Side-chain changes in a minibinder for a gamma-butyrobetaine hydroxylase-like domain

A lone tryptophan, carried on a helix, sat among the strands and loops that formed the binding site on the target, a bacterial gamma-butyrobetaine hydroxylase-like N-terminal domain-containing protein. The binder was a 71-residue minibinder. All structures and effects described here were predicted by computation, and none was checked by experiment.

Target sequence: MMAKMPIPTDITLHQKSRQLSLSYDAQHFHLSAEYLRVHSPSAEVQGHGPGQDVLQTNKESVAILKIEPVGHYAIKIYFDDGHDSGLFTWDYLYELATQYEHKWQTYLQRLQQAGFQRSTV

Starting binder: QRVLAPAPPRAILRMVRLPFPPYRFLFYLEDENGNRSPEEERAIEEQLREAREENARYLREERERERERER

Modelled complex:
Amino acid sequence: MMAKMPIPTDITLHQKSRQLSLSYDAQHFHLSAEYLRVHSPSAEVQGHGPGQDVLQTNKESVAILKIEPVGHYAIKIYFDDGHDSGLFTWDYLYELATQYEHKWQTYLQRLQQAGFQRSTV
Amino acid sequence: QRVLAPAPPRAILRMVRLPFPPYRFLFYLEDENGNRSPEEERAIEEQLREAREENARYLREERERERERER
């Protein structure tokens, strides 16, 4: 059997600050809507195999419209740019949360290397 | 309503995992002060009723599985 999958004890969407807060008992993570959007598990973002992911640009102002539980194993996140095809499993959410700094810096480096500058607001 | 051109809806969405099997999520909206509308309160009560019924079924099935192991 695979290691036990961490499941959040609390998920809070802060629409004003555009953050999703995930709690695992006493452990808390705060993930921006942009971070979730550019790492969405959908094929539009990840492609159809390893190394086929598509660099997402111009997502600085993306917000989350709503979150919908899917069975007992995931949430579906609806973004205000129309992206709603990503199914965030508990395992993937934990990966995103625990690797936030590394994945975020990697994304920023990819943007810089591709010649994109993030806008503010 | 505020006259100062209020921002789009600013509800806080909460999903709280209930502390009993099968650990269903309770889902609701609240404002920035933690207040909920009467309609949201009713929806929470219905979700809790359903969760308690589901827990009762889970516990019955657990007892049945335990009986089968003891045979």

The binder's first strand paired with target residues T9 to L13 through backbone hydrogen bonds. Each variant was built on the current lead, initially the starting binder, and its changes were kept only where stated.

F25T replaced a phenylalanine on the binder's second strand that rested against target I7, I11 and W90. Computed binding went down sharply. The variant could not be placed reliably on the target, probably because a small, polar threonine could not cover this hydrophobic patch.

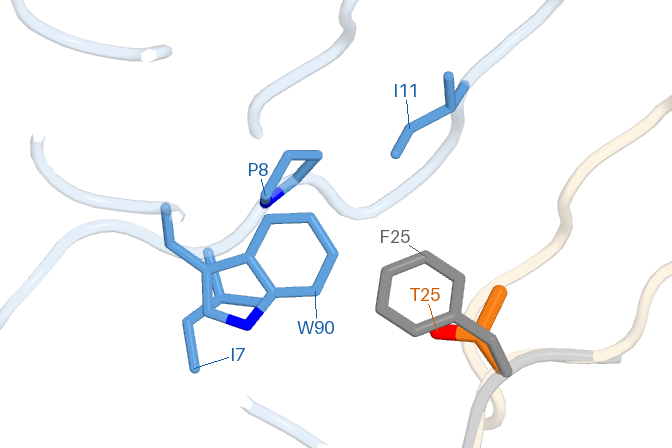
F25T overlaid on the lead's pose, with the old side chain gray, the new one orange, and target I7, P8, I11 and W90 blue. In every panel, a dashed line is a polar contact in that particular model; only those that persist from model to model count as bonds in the text.

L13V and R14N changed the first strand. Binder L13 had paired with the backbone of target L13 and contacted target L13 and I67, while R14 had formed a salt bridge with target D10 and a hydrogen bond with T12. The pair was predicted to destabilize the complex greatly, and no dependable binding mode emerged. Shorter hydrophobic reach, the lost charge or both may have been responsible.

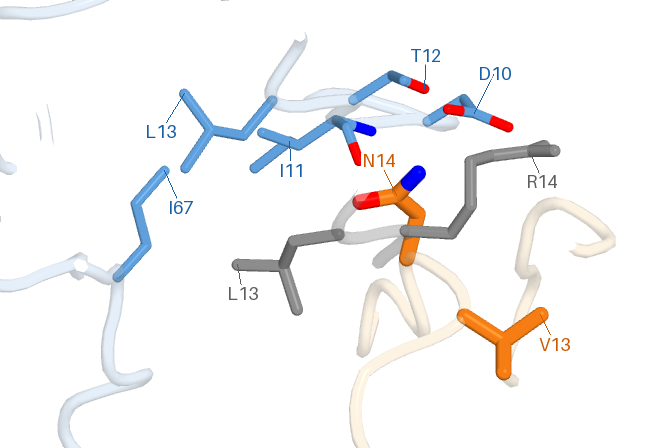
L13V and R14N overlaid on the lead's pose, beside target D10, T12, L13 and I67.

R10G, R14K and F25P combined a change to a loop arginine that grazed target K16 with changes to the partners of target D10 and W90. Computed binding went down, and the binder's position became uncertain. Proline removed the aromatic ring and generally suits strands poorly, but its effect was not isolated.

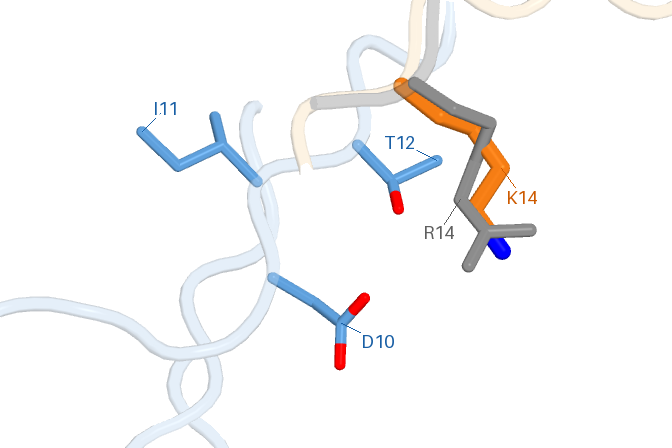
R14K beside target D10, I11 and T12.

L13R and E32K altered the leucine lying against target L13 and I67 and a loop glutamate at the fringe of target K16. They were predicted to diminish binding severely. No convincing complex was obtained, most plausibly because arginine brought charge into a hydrophobic contact.

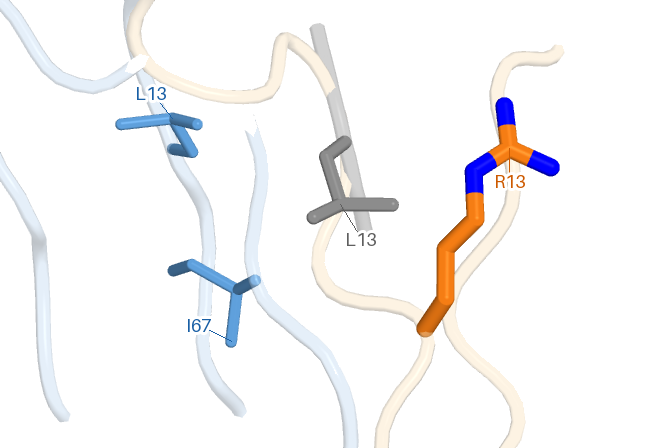
L13R overlaid on the lead's pose, with target L13 and I67.

R17Y came with E54F. On the first strand, R17 had lain along target I7 and T9 and paired with the T9 backbone, while E54, on the binder's helix, only brushed target H72. Computed binding fell steeply, leaving no trustworthy pose. A rigid ring may have fitted the strand edge less well than flexible arginine, although E54F could also have contributed.

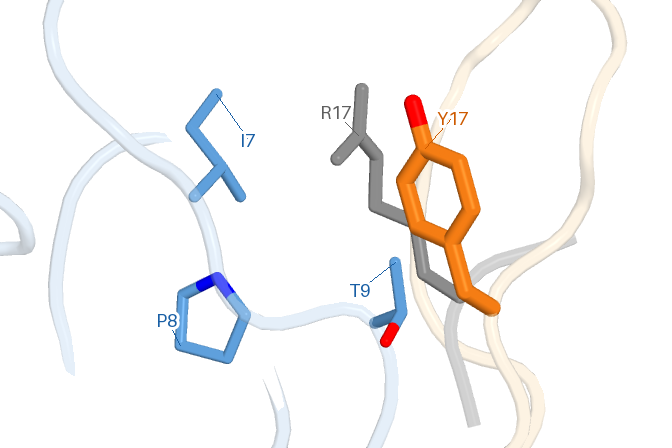
R17Y overlaid on the lead's pose, near target I7, P8 and T9.

E54L changed only that helix glutamate near target H72. It was predicted to destabilize the complex, and the binder had no well-defined placement. The faint original contact did not explain this result.

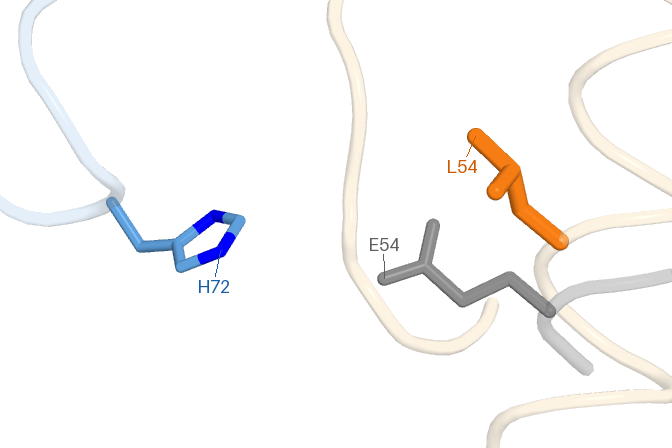
E54L with target H72.

I12Y, L13V and E32Q were made together. Binder I12 had skimmed target T12, L13 and H14, binder L13 had contacted target L13 and I67, and E32 had lain near target K16. Computed binding dropped, again without a reliable pose. Both variants containing L13V had lost ground, which suggested a preference for leucine, although neither tested valine alone.

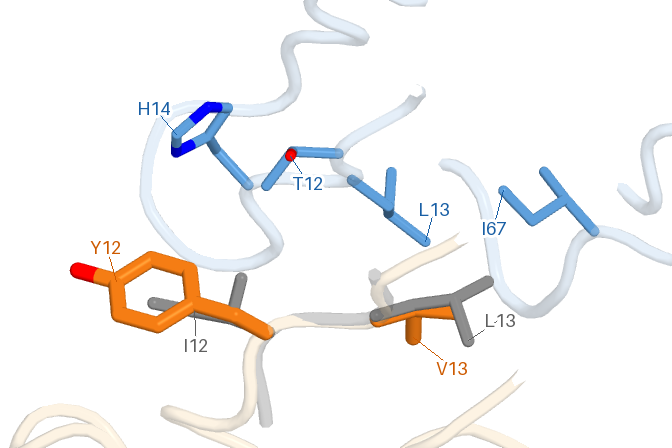
L13V and I12Y among target T12, L13, H14 and I67.

A7V, R10G and A11N changed the loop before the first strand. A7 had made no lasting contact, R10 had grazed target K16, and A11 had brushed target L13 and Q15. The combination was predicted to boost binding greatly and became the current lead. V7 nestled against target L13 and Q15, and its backbone hydrogen-bonded to target Q15 and L65. N11 paired with the Q15 backbone, while G10 stayed peripheral. Binder L13 lost its packing with target L13, as did M15 with target P69. Anchoring the loop probably outweighed those losses, though this variant could not divide the credit among its changes.

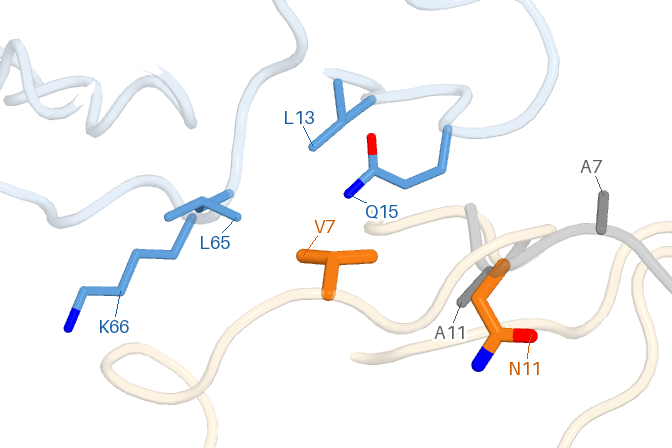
A7V and A11N with target L13, Q15, L65 and K66, the old binder overlaid on the new pose.

V7N replaced just the valine lying against target L13 and Q15. Computed binding went down markedly. Asparagine kept the Q15 contact and the backbone bond to target L65 but lost target L13 and the hydrogen bond to Q15, and binder N11 lost its own Q15 bond. A nonpolar side chain here apparently helped to seat the whole loop.

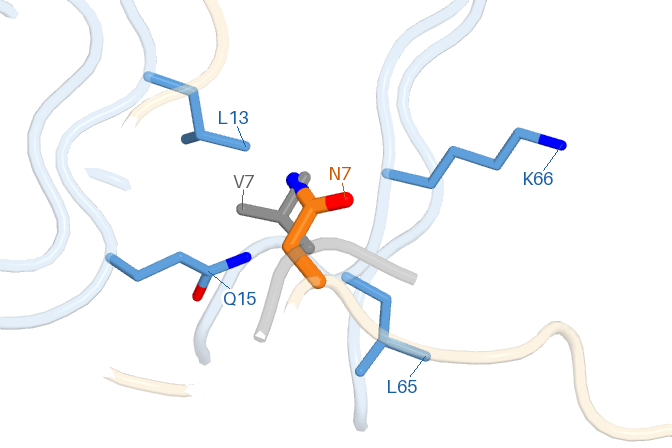
V7N beside target L13, Q15, L65 and K66.

L4I, I12E and L13I changed residues that, respectively, grazed target K66, leaned on target H14 and contacted target I67. The set was predicted to destabilize the complex strongly. E12 hydrogen-bonded to target H14, I13 contacted target L13 and I67, and some packing appeared elsewhere. However, V7 lost target L13 and N11 lost its bond to target Q15, so a loosened loop may have cost more than the new contacts supplied.

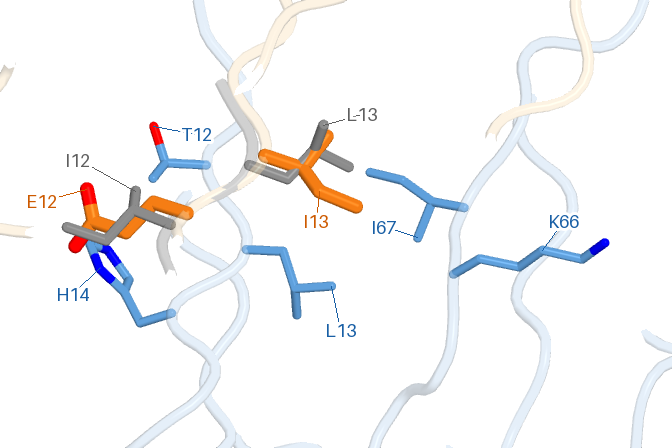
L13I and I12E with target T12, L13, H14, K66 and I67.

V3I and N11A changed a valine that lightly touched target K66 and E68 and the asparagine bonded to the backbone of target Q15. Computed binding went up, and this variant became the current lead. I3 made no persistent contact, while the restored A11 kept the Q15 bond, which evidently did not require an asparagine side chain. The contacts offered no clear reason for the gain.

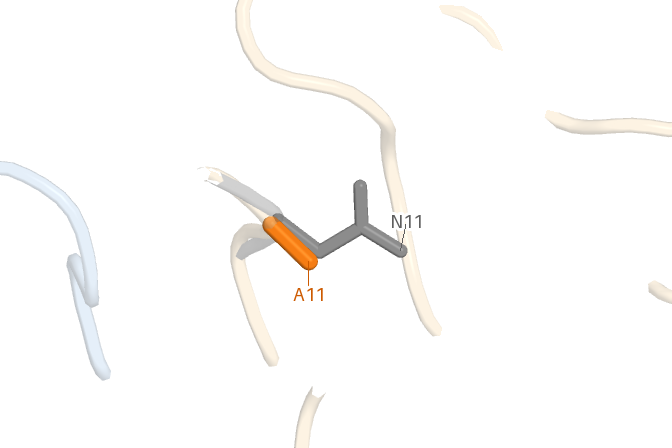
N11A, with no target residue near enough to be drawn.

F27M replaced a second-strand phenylalanine that rested on target P69. It was predicted to stabilize the complex and was carried into the current lead. Methionine kept the P69 contact, and binder P6, M15 and P22 gained contacts with target L65, P69 and H72, respectively. The slimmer, flexible side chain may have let the surfaces settle closer together.

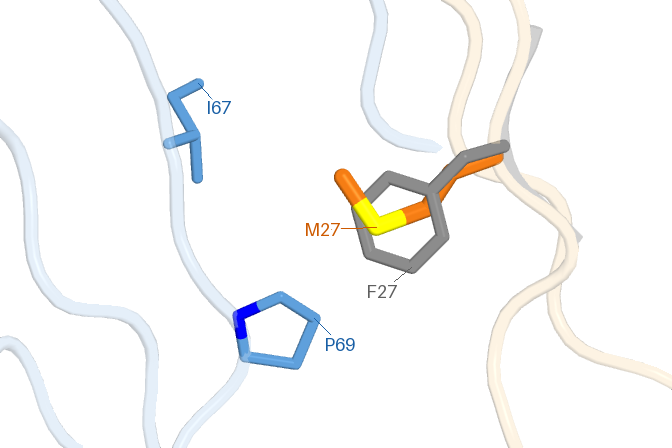
F27M beside target I67 and P69.

Q1V, V7K and P8N altered the binder's N-terminal stretch, where Q1 had rested on target P69, V7 had engaged target L13, Q15 and L65, and P8 had skimmed Q15. They were predicted to diminish binding greatly. Neither K7 nor N8 held a contact and V1 only grazed P69, although binder P9 gained a backbone bond to target K16. Losing valine was the likeliest cause, given V7N.

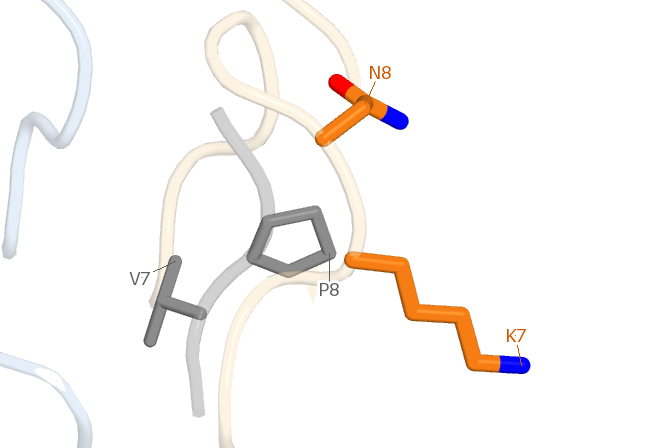
V7K and P8N, with the old binder overlaid on the new pose and no target residue close enough to show.

I3M, V7S and A11N changed an isoleucine that now brushed target E68, the same valine, and the alanine bonded to target Q15. Computed binding fell far below that of the current lead. M3 and S7 had no stable contacts, and binder R17 lost a hydrogen bond to the backbone of target P8. N11 kept the Q15 bond and reached target K16. Serine was probably too small and polar to stand in for valine.

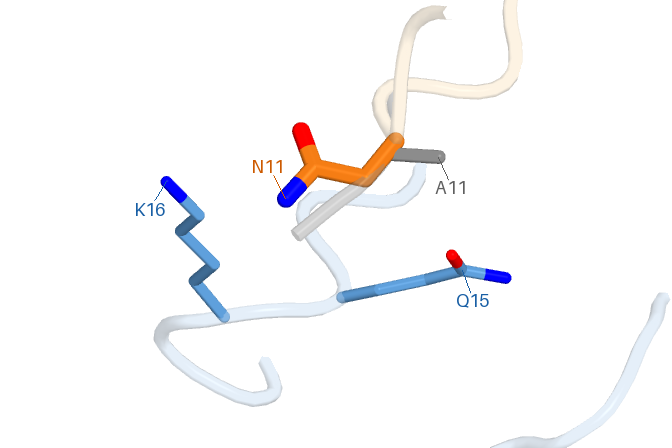
A11N beside target Q15 and K16.

P22F replaced a loop proline that sat against target H72. The change was predicted to diminish binding. Phenylalanine found no steady partner, and binder R17 no longer lay against target I7. Proline's constrained backbone may have shaped this loop in a way a larger hydrophobic residue could not.

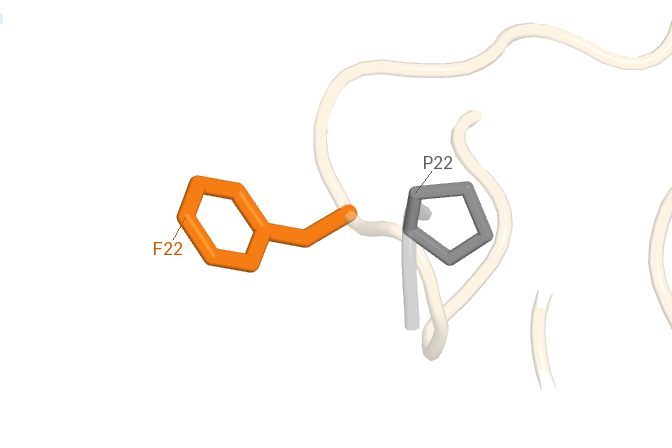
P22F, with the old binder overlaid on the new pose and no target residue within drawing range.

E54R reversed the charge of the helix residue at the edge of target H72. Computed binding was essentially unchanged, and the current lead stayed. Arginine made no lasting contact. Together with E54L, this hinted that the position suited a polar residue of either charge, although the two changes were made on different leads.

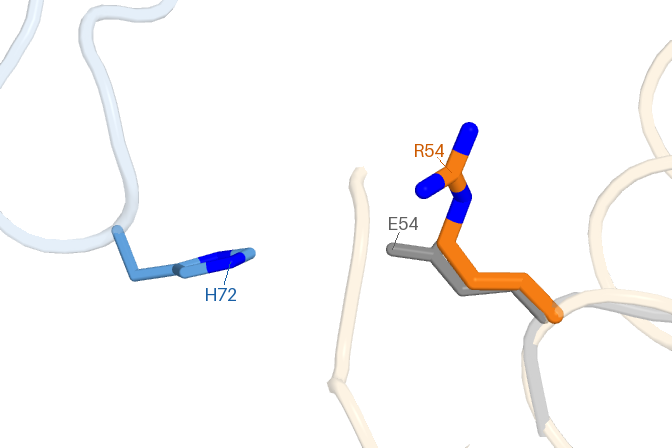
E54R with target H72.

The best design overall was the F27M variant, which differed from the start by V3I, A7V, R10G and F27M. Its computed binding was far above that of the starting binder, and its interface was modelled with confidence.

Final binder: QRILAPVPPGAILRMVRLPFPPYRFLMYLEDENGNRSPEEERAIEEQLREAREENARYLREERERERERER

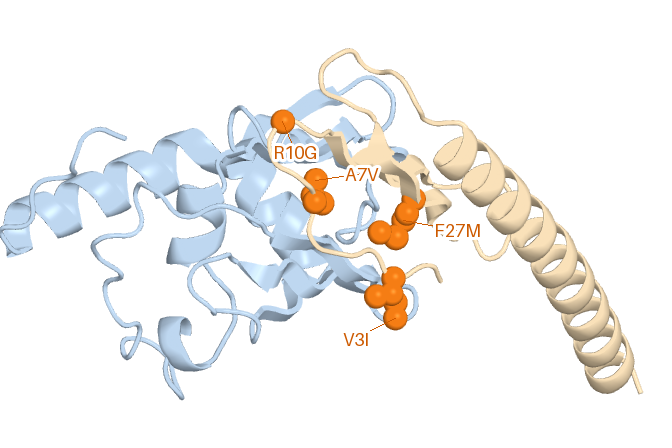
The final complex, with the target pale blue, the binder pale orange and side chains that differ from the start as orange spheres.

The predictions favored a binder strand paired with target T9 to L13, carrying leucine at position 13 against target I67, arginine at 14 for target D10 and T12, methionine at 15 against target I11, I67 and P69, and arginine at 17 along target I7 and T9. These preferences rested on contacts and combined changes, and M15 was never varied. Single changes gave firmer support to phenylalanine at 25 against target I7, I11 and W90, valine at 7 against target L13 and Q15, flexible methionine at 27 on target P69, and proline at 22 beside target H72. Alanine sufficed at 11, where the backbone made the bond. The predictions disfavored polar or charged residues at binder position 7, loss of the aromatic ring at 25 and, less certainly, charged or beta-branched residues at 13 and hydrophobic ones at 54.